# Mutational trials of a minibinder against an HscB homolog

The target was the co-chaperone protein HscB homolog from a Gammaproteobacteria bacterium.

Target sequence: MFDFSRNYFELFGLPVDYRVDLGELSLRYRELQRVVHPDRFAAAGAHSQRLSLQSATFVNEAYAALKDPLKRAQYLLELKGAPAGEGNQTLNDPAFLMQQMELREVLAELRAADDPFARLDALLRDIDAMIKNETARLVVQFDDGGAAQLAAAASTIQKMQFLKKLQAEAEAVEAELEEAG

Starting binder sequence: MSEKYDRLEKQLEKLIEQLKAHPNDEEHQKFVEKAEKALEKFRRAKEKGVDGTPLAERIIEILAKYLASQ

The two are predicted to dock like this:
């Protein structure tokens, strides 16, 4: 019987830790998929087929949550009893607000640049570096695990949410430029 | 006809007035300068036939958050 009461780390036999070996996670995911996949239960009764589908869905949800550093942080914060997104105080940090404006201007102006693809590539690399820096900050914050550091993790998550949104917007501009030719 | 442009321009002008009404310090002055440049860029985009409204909306949102925190 598949145990839906386990947290996502336990499901994959991983320690509860913000640091996740993505290769090990992927291996554990594939192993579970072979065990729970609905195709293995095609000849089974309706109850067994329903449990198989439910189990496969749960495994997919858990994998998606742990694979992505932002979703992993949100999940881990919730698991520790401090849901991400409660309160909205960190978004008003003046230094971060100024950075947001500067990044928005770079994105808006790159279409008029001499080499928009070169400018866009540089922007995407800068955003990626910023995300990596925030991820490193989360590692330290979760290693500490005290209430103040978990509150700081919630703030770091909000910064990562902005950066991921900006990354997606930049990738959309890249696609538009490629279609225009 | 370009009601969206007029609305956003007036919002930026109002935000600049609100920013200038606050006590002057170095960080605040950077926001005043950024807001003034944003309005200038918005007006210039209209003159060039470039759609400046997406950037203006984002800048207005950020400036409003800054003012709310003051």
């Amino acid at each position: 019987m598949f145990d839906f009461s386990r947290n996502y780390f336990e499901l994959f036999g991983l320690p509860v830790d913000y640091r996740v070996d993505l290769g090990e996670l992927s291996l554990r995911y594939r192993e579970l998929q072979r065990v729970v996949h609905p195709d293995r239960f095609a000849a089974a009764g309706a109850h067994s087929q329903r449990l198989s589908l439910q189990s496969a869905t749960f495994v997919n949800e858990a994998y998606a949550a742990l694979k992505d550093p932002l979703k992993r942080a949100q999940y881990l914060l919730e698991l520790k009893g401090a849901p991400a997104g409660e309160g909205n105080q960190t978004l008003n940090d003046p230094a971060f607000l100024m950075q947001q404006m500067e990044l928005r201007e770079v994105l808006a102006e790159l279409r008029a640049a001499d080499d928009p693809f070169a400018r866009l590539d540089a922007l995407l690399r800068d955003i990626d570096a910023m995300i990596k820096n925030e991820t490193a900050r989360l590692v330290v914050q979760f290693d500490d695990g005290g209430a103040a550091q978990l509150a700081a993790a919630a703030s770091t998550i909000q910064k990562m949410q902005f950066l991921k949104k900006l990354q997606a917007e930049a990738e959309a501009v890249e696609a538009e430029l490629e279609e225009a030719g | 006809m370009s009601e969206k442009y007029d609305r956003l321009e007036k919002q930026l002008e109002k935000l600049i007035e609100q920013l200038k009404a606050h006590p002057n310090d170095e960080e605040h002055q950077k926001f005043v300068e950024k807001a003034e440049k944003a309005l200038e860029k918005f007006r210039r985009a209209k003159e060039k036939g470039v759609d400046g409204t997406p950037l203006a909306e984002r800048i207005i949102e950020i400036l409003a958050k800054y003012l709310a925190s003051q």

All structures and binding outcomes described here were computed, not measured.

## 1. Glu27Pro, Leu63Val and Ser69Thr

In the starting binder, Glu27 in helix 2 rested against target Pro94, while Leu63 and Ser69 in helix 3 touched target Met101 and Asn92, respectively. With all three mutated, the design was predicted to bind much more weakly.

Thr69 still touched Asn92, but Pro27 had no stable contact and Val63 only grazed Met101. Binder Phe31 also lost target Pro94. Proline may have disturbed helix 2, and the shorter valine may have loosened the packing, but their effects were not separated.

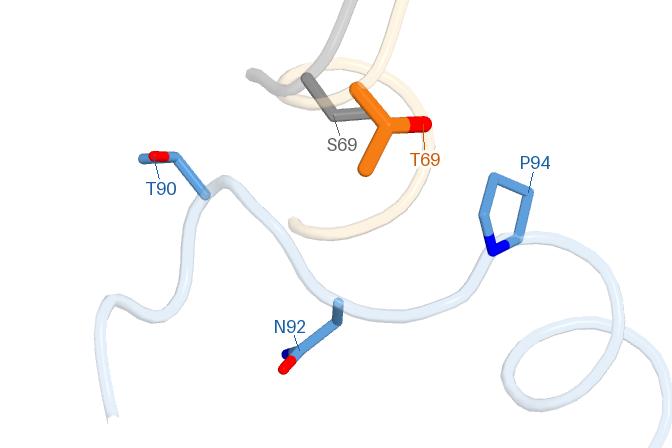
Ser69Thr near target Thr90, Asn92 and Pro94, with the old side chain in gray, the new one in orange and target residues in blue. Here and below, any dashes link polar atoms that lie close in one sampled model; a bond that most other predictions lack is treated as absent in the text.

## 2. Lys30Asn, Lys41Met and Leu63Met

In binder helix 2, Lys30 grazed target Met98, and Lys41 formed salt bridges with target Glu105 and Glu109. Binder Leu63 lay against target Met101. Predicted binding was much weaker for the triple mutant than for the starting design.

The variant could not be placed reliably on the target, so its contacts were unknown. Removing a positive charge opposite two glutamates was a plausible cost, although either of the other mutations could have contributed.

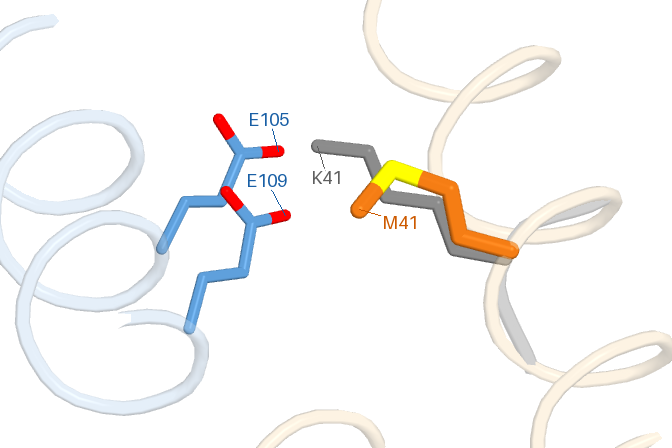
Lys41Met beside target Glu105 and Glu109, with the variant superimposed on the earlier design's pose.

## 3. Ile59Leu

Ile59, in binder helix 3, contacted target Met101. Exchanging it for its isomer leucine gave a design predicted to bind far more weakly.

Leu59 reached both Met98 and Met101 of the target, but the binder shifted. Its Phe31 left target Leu97 and Met101 and gained Ala95, and its Glu27 lost target Pro94. Moving the side-chain branch probably changed the fit around Met101 enough to displace neighboring hydrophobic contacts.

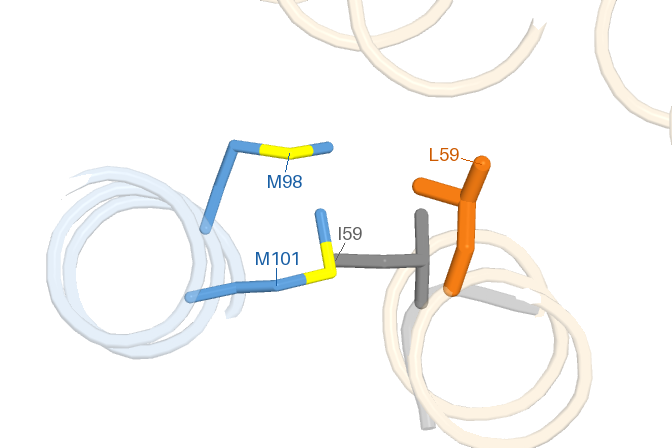
Ile59Leu with target Met98 and Met101, the old binder superimposed on the new pose.

## 4. Leu63Phe

Binder Leu63, another neighbor of target Met101, was enlarged to phenylalanine. This mutation alone made predicted binding much weaker, and the starting design remained the running best.

Phe63 still touched Met101, and the only loss was packing between binder Lys34 and target Glu105. The contacts did not explain so large an effect, though the rigid ring may have fitted poorly in the space left by leucine.

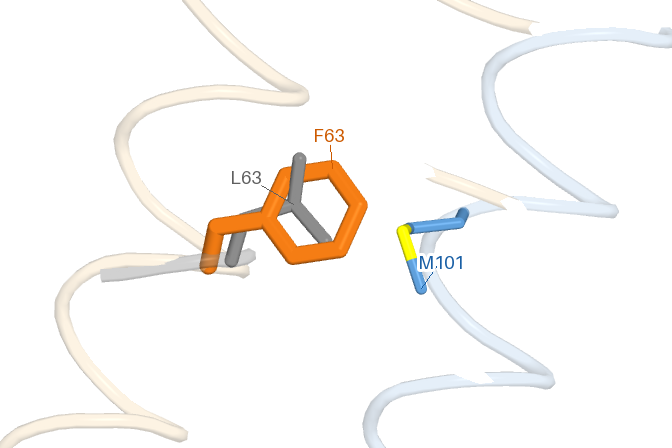
Leu63Phe next to target Met101.

## 5. Lys46Arg, Arg58Ala and Lys65Thr

Lys46 in binder helix 2 had no lasting target contact. In helix 3, Arg58 touched target Arg104 and formed a salt bridge with Glu169, while lying near the positive charges of target Arg104 and Lys165. Binder Lys65 touched target Leu97. The triple mutant was predicted to bind more tightly and became the running best.

Arg46 stayed off the interface, Ala58 still touched Arg104, and Thr65 contacted target Leu91, Leu97 and Phe162. Binder Glu61 and Ile62 also gained Phe162, and Glu61 paired with target Lys165. Reduced charge repulsion and broader hydrophobic packing may have outweighed the lost Glu169 bridge, but no single mutation could be credited.

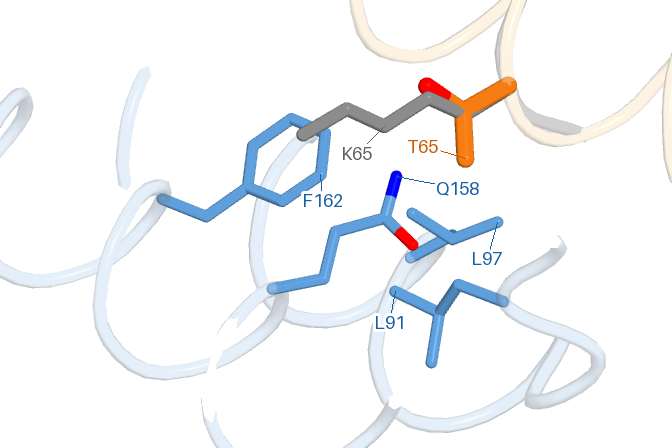
Lys65Thr among target Leu91, Leu97, Gln158 and Phe162, with the old binder superimposed on the new pose.

## 6. Leu8Tyr

Leu8, in binder helix 1, had no persistent contact with the target. With tyrosine there, the design was predicted to bind about as tightly as the running best, and the mutation was not kept.

Tyr8 also stayed clear of the target, which probably explained the tolerance. Binder Leu63 lost its contact with target Met101 at no evident cost.

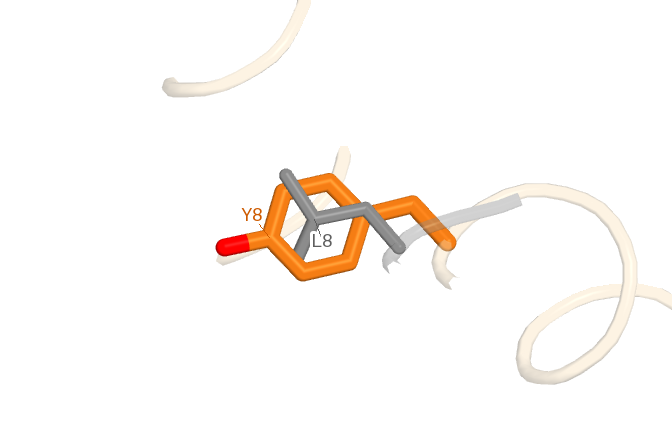
Leu8Tyr, with no target residue near enough to be shown.

## 7. Thr65Val

Binder Thr65, which lay against target Leu91, Leu97 and Phe162, was replaced by the similarly shaped valine. Predicted binding was essentially unchanged, so threonine stayed.

Val65 retained all three contacts, and binder Lys34 regained packing against target Glu105. The threonine hydroxyl therefore appeared unnecessary at this nonpolar patch.

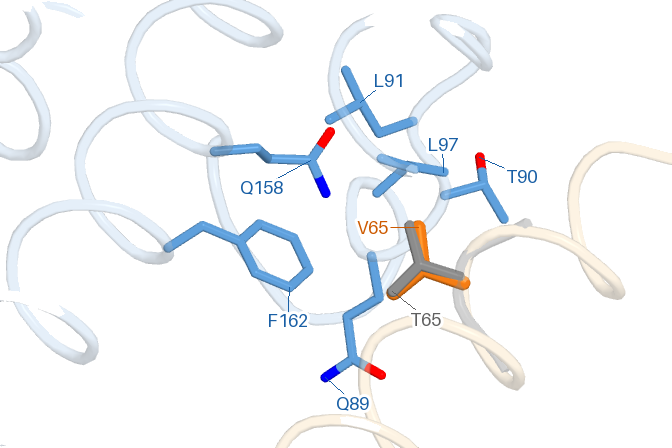
Thr65Val with nearby target residues, including Leu91, Leu97 and Phe162.

## 8. Lys30Val, Lys34Arg and Leu55Thr

Binder Lys30 grazed target Met98, and Lys34, a turn further along helix 2, touched target Met98 and Met101 and formed a salt bridge with Glu105. Leu55 in binder helix 3 contacted target Arg104 and Ala108. Together, the three mutations left predicted binding about the same and were not carried forward.

Val30 packed against Met98, and Arg34 added a salt bridge to target Glu102. Thr55 lost both leucine contacts and only brushed target Glu169, although binder Ile59 and Ile62 picked up Arg104. Gains and losses may have cancelled, or each may have been small.

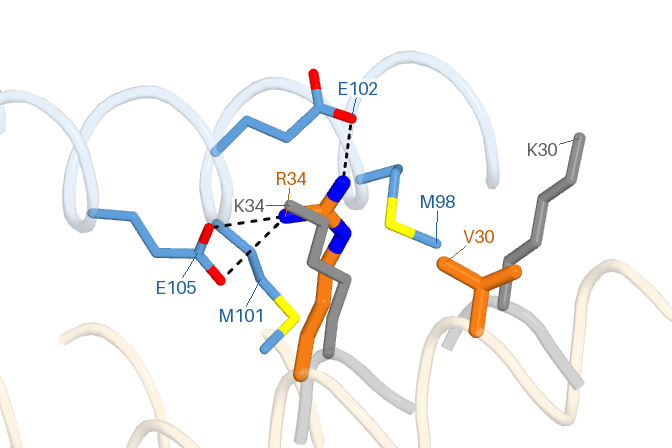
Lys34Arg and Lys30Val facing target Met98, Met101, Glu102 and Glu105.

## 9. Phe31Ala, Lys34Glu and Ala58Gln

Phe31 in binder helix 2 spanned target Pro94, Leu97, Met98 and Met101. Binder Lys34 touched both methionines and paired with target Glu105, while binder Ala58 met target Arg104. The variant was predicted to bind far more weakly than the running best.

The binder moved, Ala31 retained only Leu97, and Glu34 sat near the like charges of target Glu102 and Glu105. Gln58 formed a hydrogen bond with Arg104. Loss of the aromatic ring and repulsion at the acidic patch were both likely costs, though neither was tested alone.

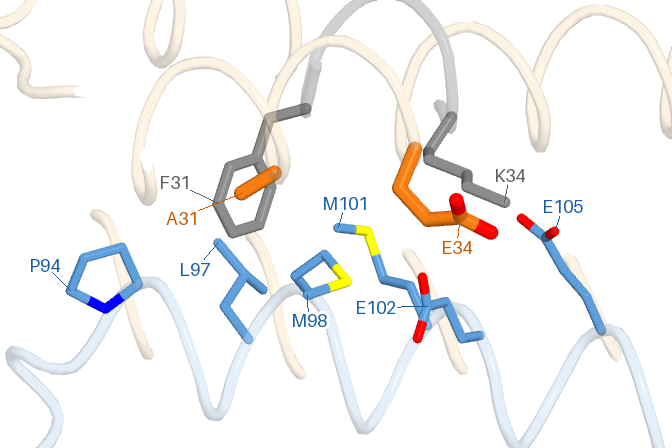
Lys34Glu and Phe31Ala opposite target Pro94, Leu97, Met98, Met101, Glu102 and Glu105.

## 10. Lys30Glu

This mutation reversed the charge of binder Lys30, which made only glancing contact with target Met98. It had little effect on predicted binding and was not retained.

Glu30 likewise skimmed Met98, while binder Leu63 lost target Met101. Charge seemed to matter little at this peripheral position.

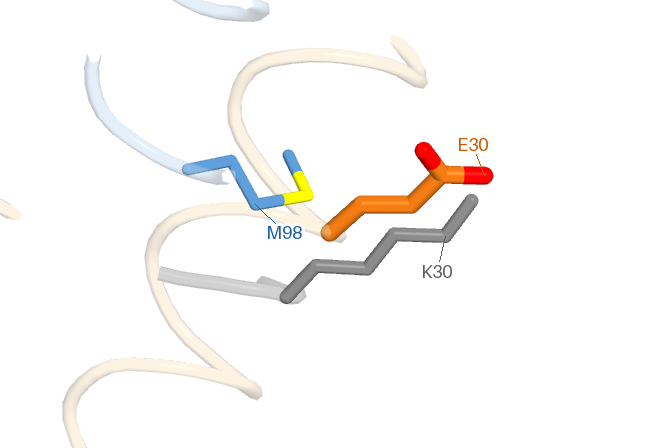
Lys30Glu near target Met98.

## 11. Thr65Phe

Phenylalanine was introduced at binder Thr65, opposite target Leu91, Leu97 and Phe162. The design was predicted to bind about as tightly as before, leaving the running best in place.

Phe65 kept Leu91 and Phe162 but exchanged Leu97 for target Gln158. Elsewhere, binder Lys30 gained target Met98, and binder Leu63 lost target Met101. The site apparently had room for a ring but offered no net reward for it.

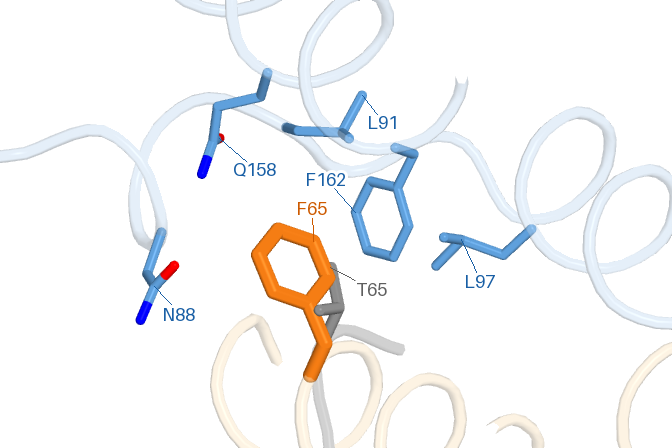
Thr65Phe among target Asn88, Leu91, Leu97, Gln158 and Phe162.

## 12. Lys30Ala

Binder Lys30, at the fringe of target Met98, was shortened to alanine. No appreciable change in binding was predicted, and lysine was kept.

Ala30 remained in marginal contact with Met98, and binder Leu63 again lost target Met101. Together with the glutamate variant, this suggested that the lysine side chain contributed little.

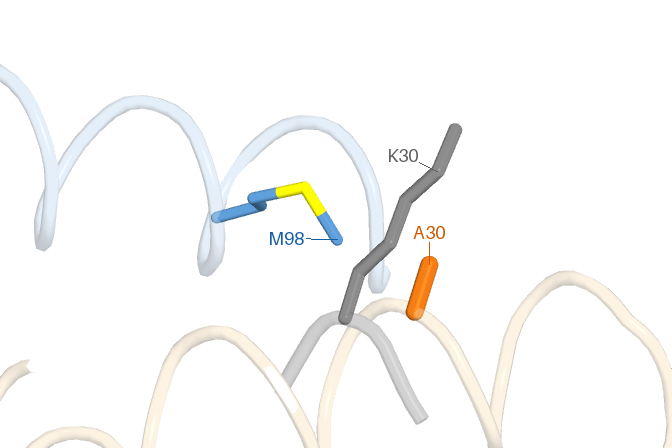
Lys30Ala beside target Met98.

## 13. Leu55Pro, Glu61Asp and Ile62Ser

All three mutations fell in binder helix 3. Leu55 touched target Arg104 and Ala108, Glu61 touched target Phe162 and paired with Lys165, and Ile62 lay among target Leu97, Gln100, Met101 and Phe162. The resulting design was predicted to bind more weakly.

Pro55 contacted target Ala108 and Glu109, Asp61 had no stable partner, and Ser62 kept only Met101. Binder Thr65 also lost Leu97 and Phe162. The shorter side chains probably reached the target less well, and proline may have altered the helix, but their shares of the loss were unresolved.

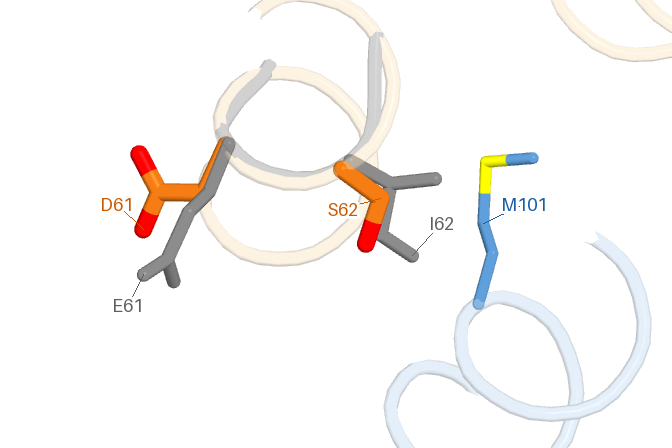
Ile62Ser and Glu61Asp with target Met101, the old binder superimposed on the new pose.

## 14. Ile62Thr

Binder Ile62 alone was mutated, placing threonine opposite target Leu97, Gln100, Met101 and Phe162. Predicted binding stayed roughly level with the running best, which kept isoleucine.

Thr62 held Leu97 and Met101 but not the other two. Binder Phe31 lost target Met101, and binder Leu55 lost target Ala108. Threonine is β-branched like isoleucine and may have preserved enough packing through its methyl group, which serine lacks.

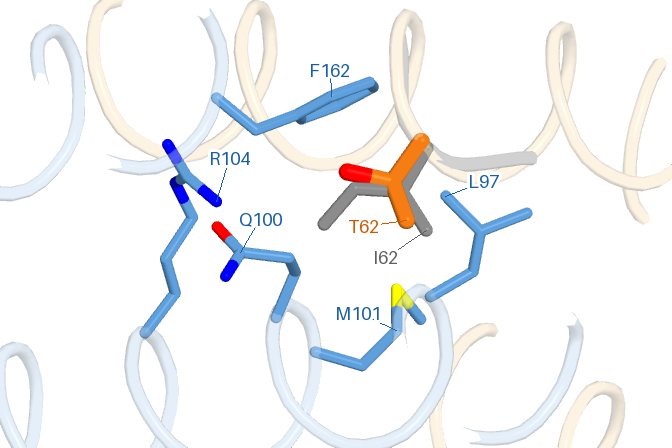
Ile62Thr among target Leu97, Gln100, Met101, Arg104 and Phe162.

## 15. His28Asn

His28, in binder helix 2, made no persistent target contact. With asparagine in its place, the design was predicted to bind more tightly, and it became the running best.

Asn28 had no stable target partner either, and no contacts were gained or lost elsewhere, so the contacts did not explain the result. An indirect effect on the helix carrying binder Glu27 and Phe31 was possible.

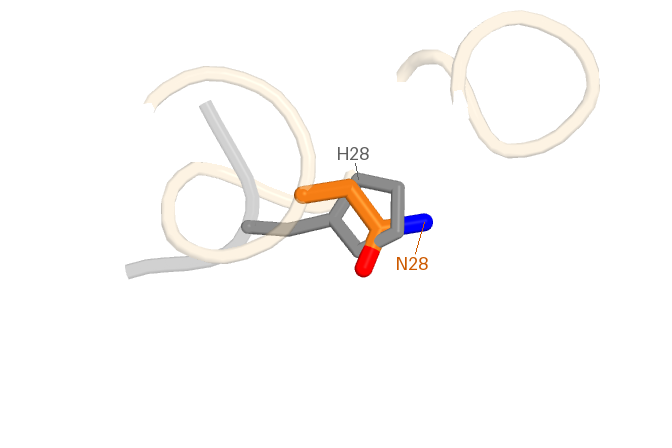
His28Asn, with no target residue close enough to appear.

## 16. Lys41Arg, Pro54Glu and Tyr66His

Binder Lys41 formed a salt bridge with target Glu109. In binder helix 3, Pro54 touched target Glu169, and Tyr66 rested on target Pro94 and Leu97. The triple mutant was predicted to bind about as tightly as the running best and was not adopted.

Arg41 kept the salt bridge and touched target Ala108, Glu54 still met Glu169, and His66 retained only Pro94. Binder Ile62 gained target Arg104. Keeping a positive charge at position 41 and a ring at 66 may have limited the net change.

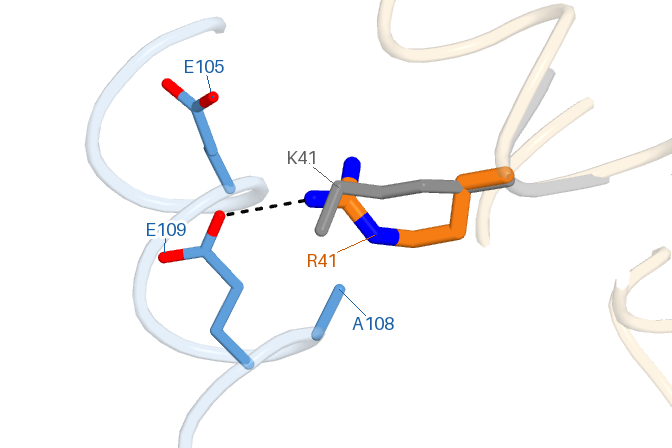
Lys41Arg facing target Glu105, Ala108 and Glu109.

## 17. Lys14Glu

Lys14 in binder helix 1, which had no lasting target contact, was changed to glutamate. Predicted binding was much the same, and the mutation was not kept.

Glu14 also made no stable contact, so the reversed charge was probably too distant to affect the interface.

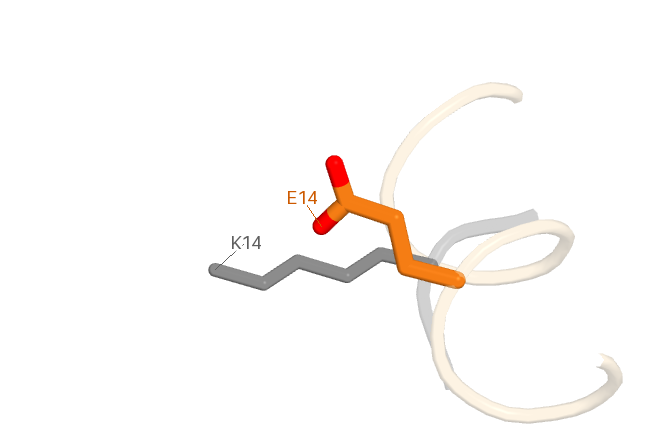
Lys14Glu, with no target residue near enough to be drawn.

## Final design and predicted preferences of the target

The best design overall came from trial 15. It carried His28Asn, Lys46Arg, Arg58Ala and Lys65Thr, had a confidently modelled interface, and was predicted to bind more tightly than the starting design.

Final binder sequence: MSEKYDRLEKQLEKLIEQLKAHPNDEENQKFVEKAEKALEKFRRAREKGVDGTPLAEAIIEILATYLASQ

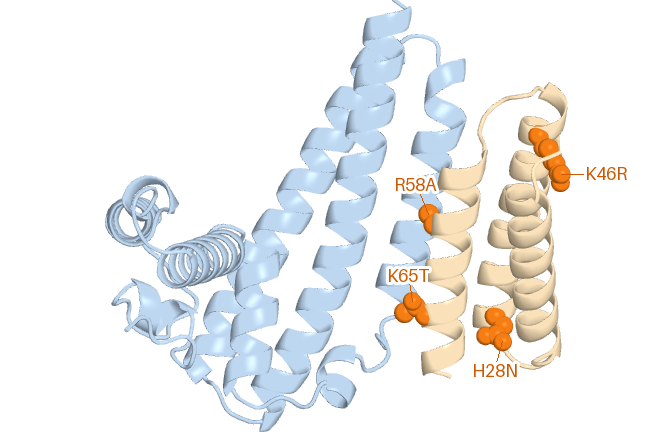
The final complex, with the target in pale blue, the binder in pale orange and side chains that differ from the start as orange spheres.

The predictions favored a hydrophobic center, with binder Phe31, Ile59, Ile62, Leu63 and Tyr66 covering target Pro94, Leu97, Met98 and Met101. Shape appeared to matter especially beside Met101, where isoleucine was preferred to leucine at binder position 59, and leucine to phenylalanine at 63. Position 62 tolerated threonine. At position 65, threonine, valine and phenylalanine served about equally against the patch around target Leu91 and Phe162.

Around this center, the favored design matched charges: binder Lys34, Lys37 and Lys41 faced target Glu105 and Glu109, and binder Glu61 paired with target Lys165. A small, neutral residue at binder position 58, near target Arg104, was part of a favorable combination. Asparagine was favored over histidine at 28 for unclear reasons, while the mutations tested singly at 8, 14 and 30 made little difference.

The predictions argued most directly against Ile59Leu and Leu63Phe. With less certainty, because these mutations came in groups, they also disfavored proline at binder position 27 or 55, removal of the Phe31 ring, an acidic residue at 34, loss of the positive charge at 41, and shortening the side chains at 61 and 62 together.